Nanobody substitutions against a Flavobacteriales phytoene/squalene synthase family protein

A helical phenylalanine stands out in the binding site of this target, a phytoene/squalene synthase family protein from Flavobacteriales: all three CDR loops of the starting nanobody touch it. Every structure here is a prediction, and every change in binding is a model's judgment of that structure, not a measurement.

Target sequence: MKEIFDIVSYRSSEITTKLYSTSFSLGIKALDRELHKPIYAIYGFVRLADEIVDTFHNFDKETLLSKFKHDTHESIKDKISLNPILNSFQDVVNSYNIDLDLVDTF

Starting nanobody: EVQLVESGGGLVQAGGSLRLSCVASGIDSDFDFNAWYRQPPGNERDWVATILAWATLYADSVKGRFTVSRDNAKNTLYLQMNSLEPEDTATYYCWDVSDGIWGQGTLVTVSS

The two are predicted to dock like this:
């Protein structure tokens, strides 16, 4: 049931946001309520991308980043990803028509 | 201490353009989660745009006309406003969402 998976995906991005940054979580609460879920989804995506670039030094970052970029584009095209972070992100991208060129700049 | 200073507001004719700037000063290693809000005269503060790293979101009322961007080297957030309408008249505020800091605002007046 994709509806349940979408709920799980947005909750995963919310959990990611809260674990990685208290200040981001507090800032998000001050935004209009309609923005909370989409902003959590975007933050979870950005955080995962930043971890590949800045944190996973003991791993093959170029391969991980290449796979991450590929999976991101496929998720937006397919309107689904089995990665919960990418799944909520693609839903936001497709709902808000976010510029894909900006996604490629990381 | 982080401070945000908006500039670029002023009087402009309908159909015109303005570019707002928001300069962050102080220690700000993560000036990457920011928003523009606006407060029309006599009304509540309304969301305009958000930028988080590479991602941008816009209110429906400004989509296609406004563009938010950031210059990380200058710790500066921009709002390019095109095709301005009288309904865009407001005080525009920059917000560093992660630090919880607002700027003091810059007034934009769009005349018909």
């Amino acid at each position: 049931m994709k509806e349940i998976f979408d709920i799980v995906s947005y909750r995963s991005s919310e959990i990611t946001t809260k674990l990685y940054s208290t200040s981001f979580s507090l800032g998000i609460k001050a935004l209009d309520r309609e923005l909370h879920k989409p902003i959590y989804a975007i933050y979870g995506f950005v955080r995962l991308a930043d971890e590949i670039v800045d944190t996973f030094h003991n791993f093959d970052k170029e391969t991980l980043l290449s796979k991450f970029k590929h999976d991101t584009h496929e998720s937006i095209k397919d309107k689904i990803s089995l990665n919960p972070i990418l799944n909520s992100f693609q839903d936001v991208v497709n709902s808000y028509n976010i510029d894909l060129d900006l996604v490629d700049t990381f | 201490e982080v401070q945000l200073v908006e500039s670029g507001g002023g009087l402009v004719q309908a159909g015109g353009s303005l570019r707002l700037s928001c300069v962050a000063s102080g220690i700000d290693s993560d000036f990457d989660f920011n928003a523009w809000y606006r407060q029309p005269p006599g009304n509540e503060r309304d969301w305009v745009a958000t930028i988080l790293a590479w991602a941008t979101l816009y209110a429906d009322s400004v989509k296609g006309r406004f563009t938010v961007s950031r210059d990380n080297a200058k710790n500066t957030l921009y709002l390019q406003m095109n095709s301005l309408e009288p309904e865009d008249t407001a005080t525009y505020y920059c917000w560093d969402v992660s630090d919880g800091i607002w700027g003091q605002g810059t007034l934009v007046t769009v005349s018909s």

Numbering is sequential along each chain and follows no antibody scheme. The phenylalanine is target F24, and it meets binder F33 in CDR1, L52 in CDR2 and S98 in CDR3. CDR2 also covers a hydrophobic surface running from target I39, I42 and V46 to Y96, I98, L102 and F106, while CDR3 lies against target G27, A30 and L31.

Trial 1. V97T changes a CDR3 valine that rests on target G27. The variant is far less likely to bind, by the model, and cannot be placed reliably on the target. Threonine keeps valine's shape but trades a methyl for a hydroxyl, which may be costly to bury in that exact spot. The starting design remains the current lead.

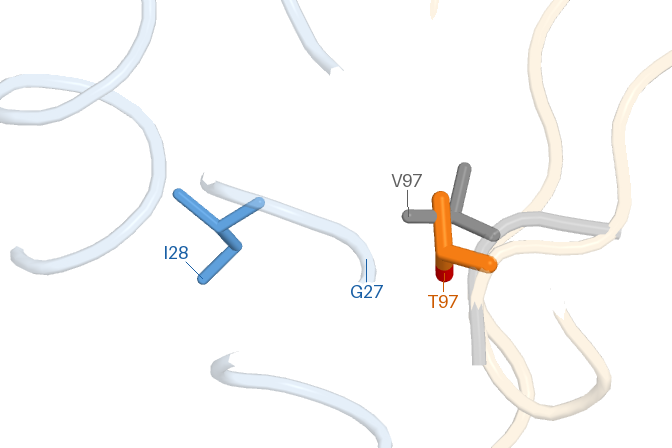
V97T laid onto the earlier pose, with the old side chain gray, the new one orange, and target G27 and I28 blue. Each close-up shows one of several predicted models, with close polar atoms joined by dashes; some don't hold up in repeat predictions, and the text doesn't count them.

Trial 2. A55I enlarges a CDR2 alanine that touches target I42. This is expected to enhance affinity greatly. The isoleucine keeps I42 and reaches target I98 and L102, probably filling hydrophobic space that alanine leaves empty. Binder W54 gains contact with target T105, and binder W54 and K63 form hydrogen bonds to the backbone of target L102 and N97, respectively. A55I is carried forward.

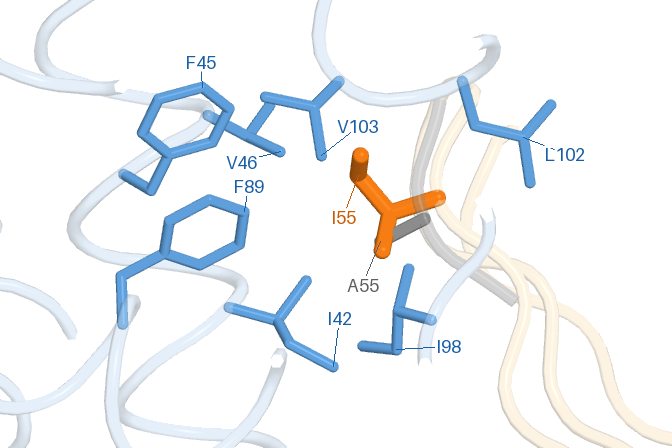
A55I among target I42, F45, F89, I98 and L102.

Trial 3. A53V alters a CDR2 alanine lying against target V46. The result is inferior by the score. Valine touches the same residue, so the contacts do not explain the loss; branching next to the backbone may suit this loop poorly.

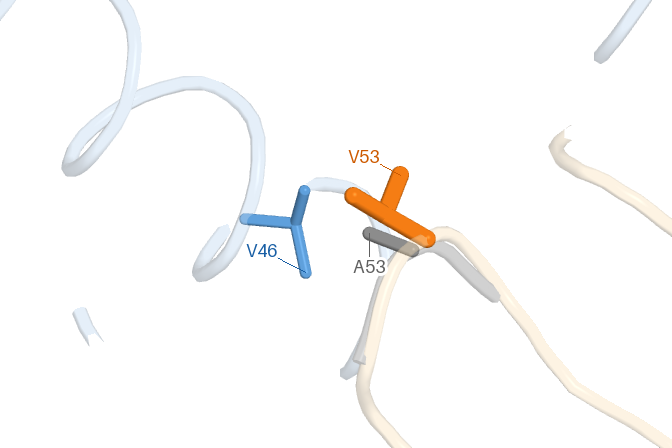
A53V beside target V46.

Trial 4. A53V, at target V46, is paired with I55D, which replaces the isoleucine touching target I42, I98 and L102. Together they are expected to reduce affinity sharply, and no dependable pose emerges. Since A53V alone costs less, a carboxylate among hydrophobic side chains probably adds to the damage.

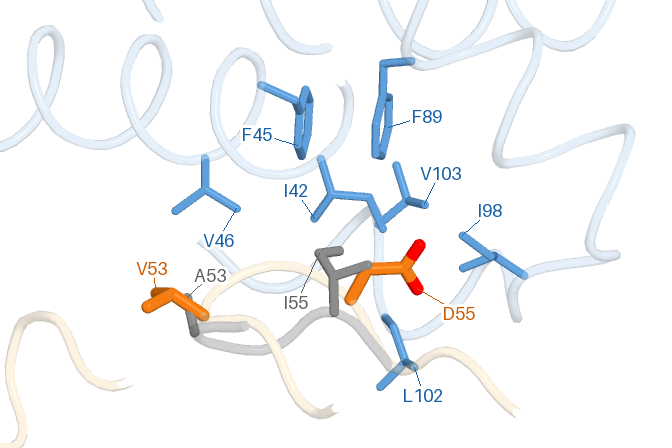
I55D and A53V laid onto the earlier pose, near target I42, V46, I98 and L102.

Trial 5. W54M replaces a CDR2 tryptophan on target V46, L102, T105 and F106, while V97S replaces a valine that now touches target G27 and L31. The pair is far inferior by the score. Both new side chains only graze the target, and the hydrogen bonds to target L102 and N97 disappear, although binder Y37 gains one to the backbone of target D32. Lost packing at either position could be responsible.

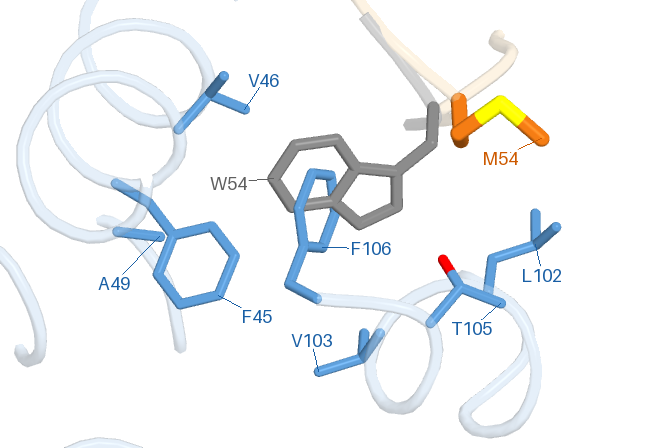
W54M with target V46, L102, T105 and F106.

Trial 6. F33M removes the binder ring that contacts target F24, I28, L31 and I39, and L57I reshapes a CDR2 leucine on target I42, Y96 and I98. By the model, this variant is less likely to bind. Isoleucine keeps the leucine's partners, whereas methionine loses F24 and L31, which makes the missing ring the likelier cause.

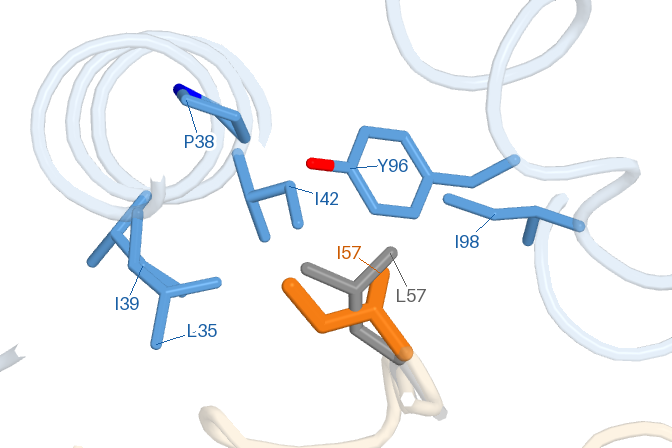
L57I next to target I39, I42, Y96 and I98.

Trial 7. F33Y adds a hydroxyl to that same ring, and V97A shortens the valine on target G27 and L31. A large reduction in affinity is expected, and the pose becomes uncertain. The hydroxyl may fit badly among nonpolar neighbors, or alanine may leave a gap.

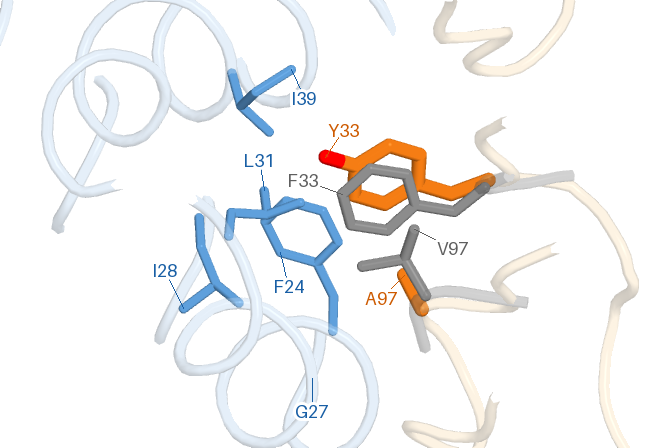
F33Y and V97A with target F24, G27, I28, L31 and I39.

Trial 8. A53E puts a charge in place of the alanine on target V46. By the score, the variant is about level with the current lead. Glutamate keeps the V46 contact but comes close to the like charge of target D50, so any gain in packing may be offset by repulsion. It is not adopted.

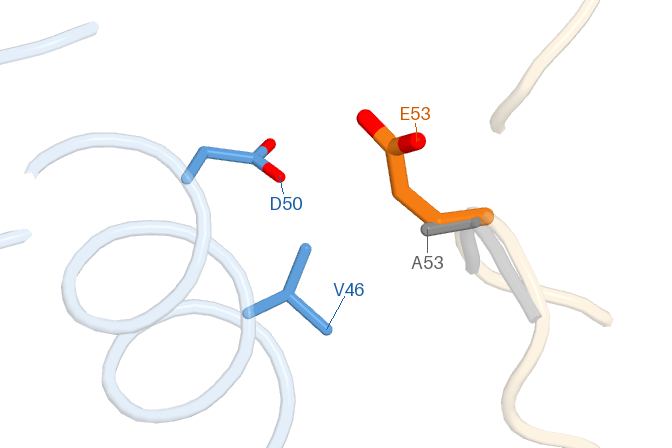
A53E near target V46 and D50.

Trial 9. L52W enlarges the leucine on target F24, I42, Y43 and V46, while W54D replaces the tryptophan spanning target V46, L102, T105 and F106. The model finds binding far less likely and settles on no clear pose. Crowding at binder position 52 and a charge replacing the ring at 54 are both plausible causes.

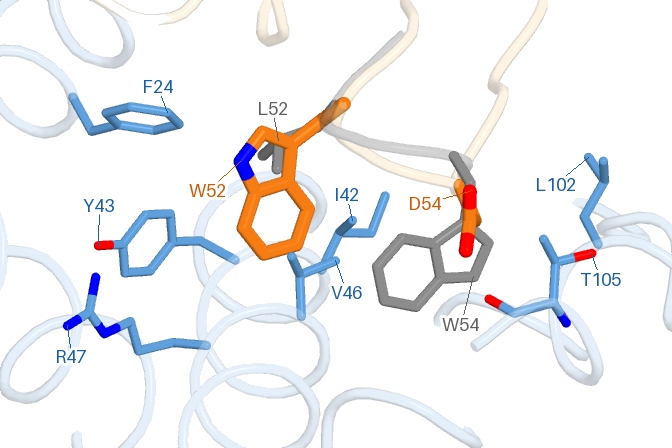
L52W and W54D laid onto the earlier pose, with target F24, Y43, V46 and L102.

Trial 10. T56L changes a CDR2 threonine that only brushes target I98 and L102, and L57V shortens its neighbor on target I42, Y96 and I98. By the score this is far inferior, with no trustworthy placement. Valine may lack the necessary reach, or the new leucine may disturb the loop.

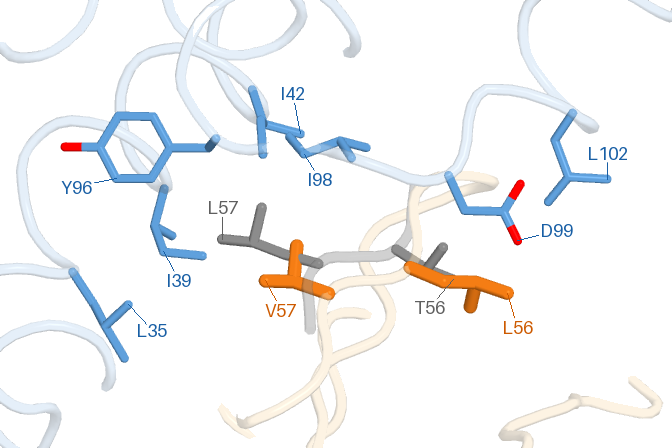
L57V and T56L with target I42, Y96, I98 and L102.

Trial 11. D32Y replaces a CDR1 aspartate at the fringe of target F24, and L52Y replaces the leucine on target F24, I42, Y43 and V46. The pair is expected to reduce affinity greatly. Binder Y32 finds no lasting partner, while Y52 keeps the leucine's contacts. Binder I55 shifts from target L102 to F89, and binder K63 loses its hydrogen bond, suggesting that the larger ring displaces CDR2.

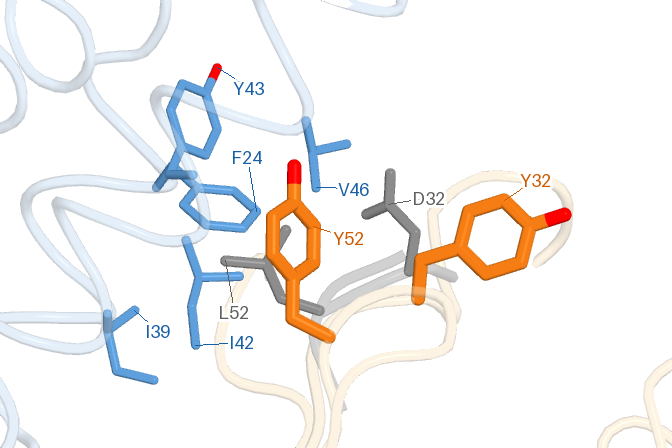
L52Y and D32Y with target F24, I42, Y43 and V46.

Trial 12. L52R and W54Q put polar side chains in place of the leucine by target F24 and I42 and the tryptophan by target L102 and F106. Binding is much less likely, by the model, and the complex is poorly defined. Both residues would probably give up water for a surface offering little in return.

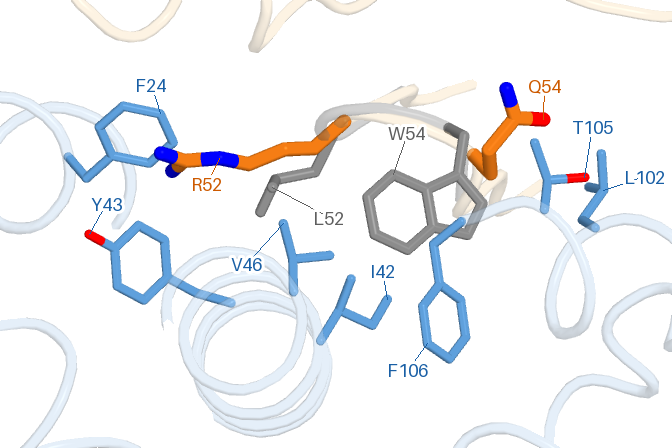
W54Q and L52R laid onto the earlier pose, with target F24, I42, V46 and F106.

Trial 13. W54V shrinks that same tryptophan, and V97F enlarges the valine on target G27 and L31. The variant is far inferior by the score. With no reliable pose the cause stays open, but valine may cover too little surface and phenylalanine may crowd the target helix.

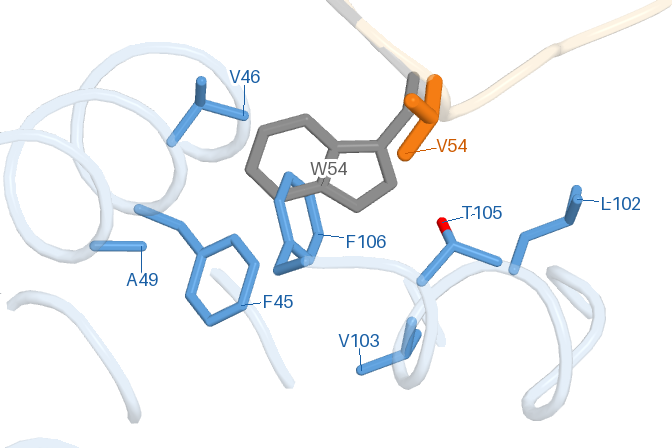
W54V facing target V46, L102, T105 and F106.

Trial 14. D32Y, at the edge of target F24, comes with F33Q, which removes the ring on target F24, I28, L31 and I39. This is expected to reduce affinity steeply, and the model cannot place the nanobody with confidence. An amide is probably a poor match for that nonpolar patch, though its effect is not isolated.

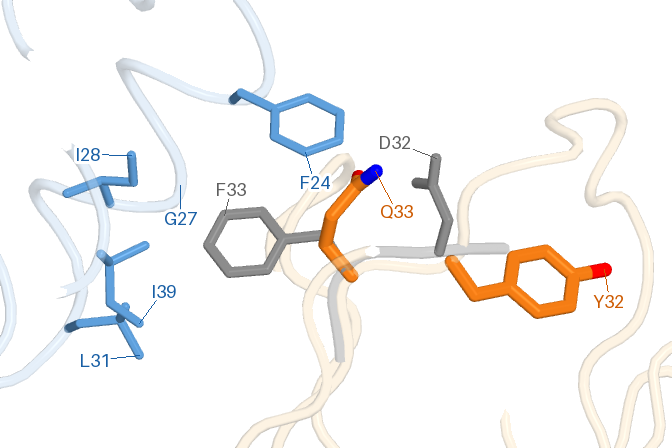
F33Q and D32Y laid onto the earlier pose, with target F24, I28, L31 and I39.

Trial 15. L52V trims the leucine on target F24, I42, Y43 and V46, and L57I reshapes the one on target I42, Y96 and I98. The combination is superior by the score. Both new residues reach target I39, the valine gives up Y43 and V46, and binder I55 trades target L102 for F45 and F89. Compact branched side chains may seat CDR2 more snugly, though neither can be credited alone. Both join the current lead.

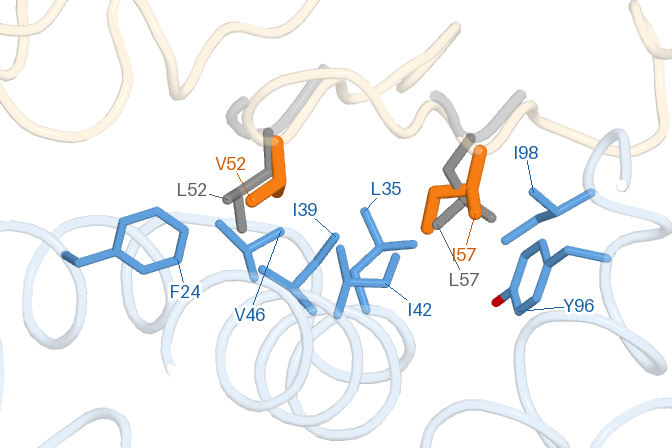
L57I and L52V with target F24, I39, I42, Y96 and I98.

Trial 16. F33L replaces the ring now touching target F24, G27, I28, L31 and I39, and V97N replaces the valine on target G27 and L31. By the model, the variant is far less likely to bind. Asparagine lies against target F24 and G27, but leucine holds no steady contact, and binder V52 loses target F24 and I39. Vacating the ring's patch probably loosens the neighboring packing.

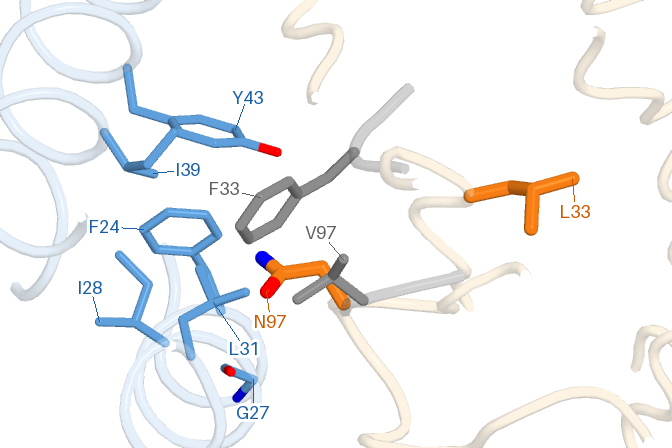
V97N and F33L with target F24, G27, I28, L31 and I39.

Trial 17. F33L alone replaces the same ring, between target F24 and L31. It is expected to reduce affinity. Leucine retains target F24, G27 and I28 but misses L31 and I39, apparently too small to span the patch. The milder loss suggests that V97N adds a cost when paired with F33L.

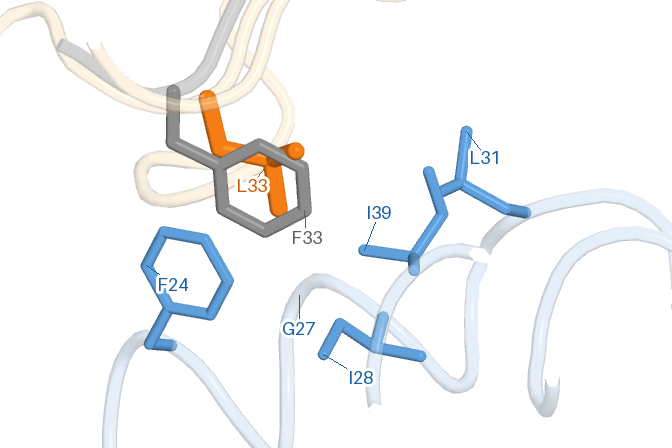
F33L among target F24, G27, I28, L31 and I39.

Trial 18. W54Y replaces the tryptophan that touches target V46, T105 and F106 and hydrogen bonds to the L102 backbone, while V97N replaces the valine on target G27 and L31. The pair is expected to enhance affinity, and both are kept. Tyrosine preserves the packing without the hydrogen bond, and asparagine only skims the target. Binder A35 now meets target L31, and binder Y37 hydrogen bonds to the backbone of target D32, while binder I55 loses target F45 and F89. A small shift of the whole nanobody may explain the gain, which cannot be assigned to either substitution.

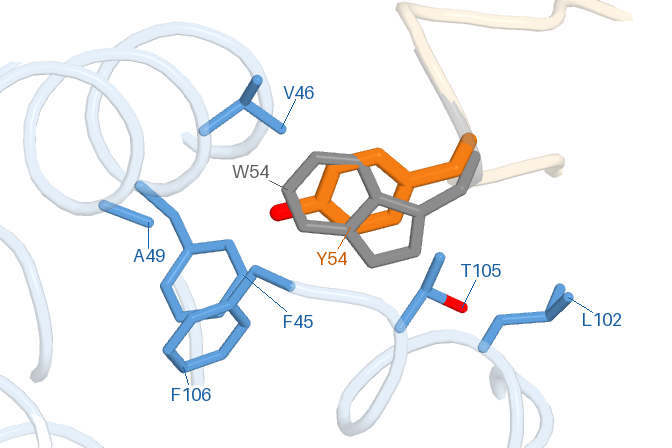
W54Y with target V46, L102, T105 and F106.

The best design overall carries L52V, W54Y, A55I, L57I and V97N. It is far superior to the start by the score, and its interface is predicted with confidence.

Final nanobody: EVQLVESGGGLVQAGGSLRLSCVASGIDSDFDFNAWYRQPPGNERDWVATIVAYITIYADSVKGRFTVSRDNAKNTLYLQMNSLEPEDTATYYCWDNSDGIWGQGTLVTVSS

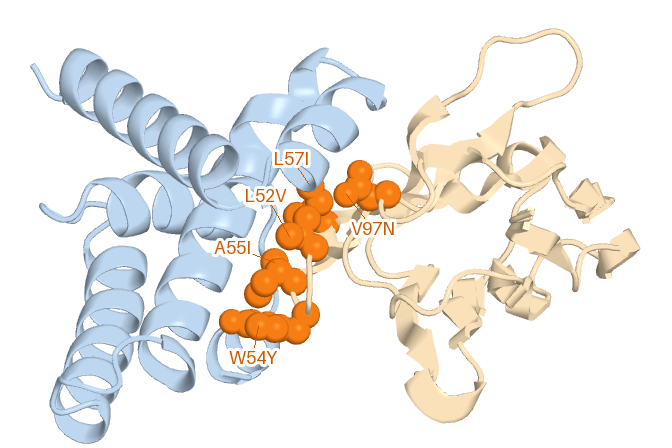
The final complex, with the target pale blue, the binder pale orange, and side chains that differ from the start as orange spheres.

The predictions favor a binder that covers this hydrophobic, mostly helical site with closely fitted side chains. The clearest gain comes from isoleucine at binder position 55, reaching target I42, I98 and L102. Binder position 33 favors phenylalanine, spanning target F24, I28, L31 and I39, and position 54 favors an aromatic ring over target V46, T105 and F106. Binder positions 52 and 57 suit aliphatic residues around target I42, with valine and isoleucine the best pair tried. At the edges, framework Y37 and K63 supply hydrogen bonds to the target backbone.

On the binder, the predictions disfavor replacing F33 or putting valine at 53. Judging from paired substitutions, they also disfavor large rings at 52 and charges at 52, 54 or 55, although glutamate is tolerated at 53. Position 97 depends on context: threonine alone is strongly disfavored, and asparagine appears in an improved design only alongside F33 and Y54.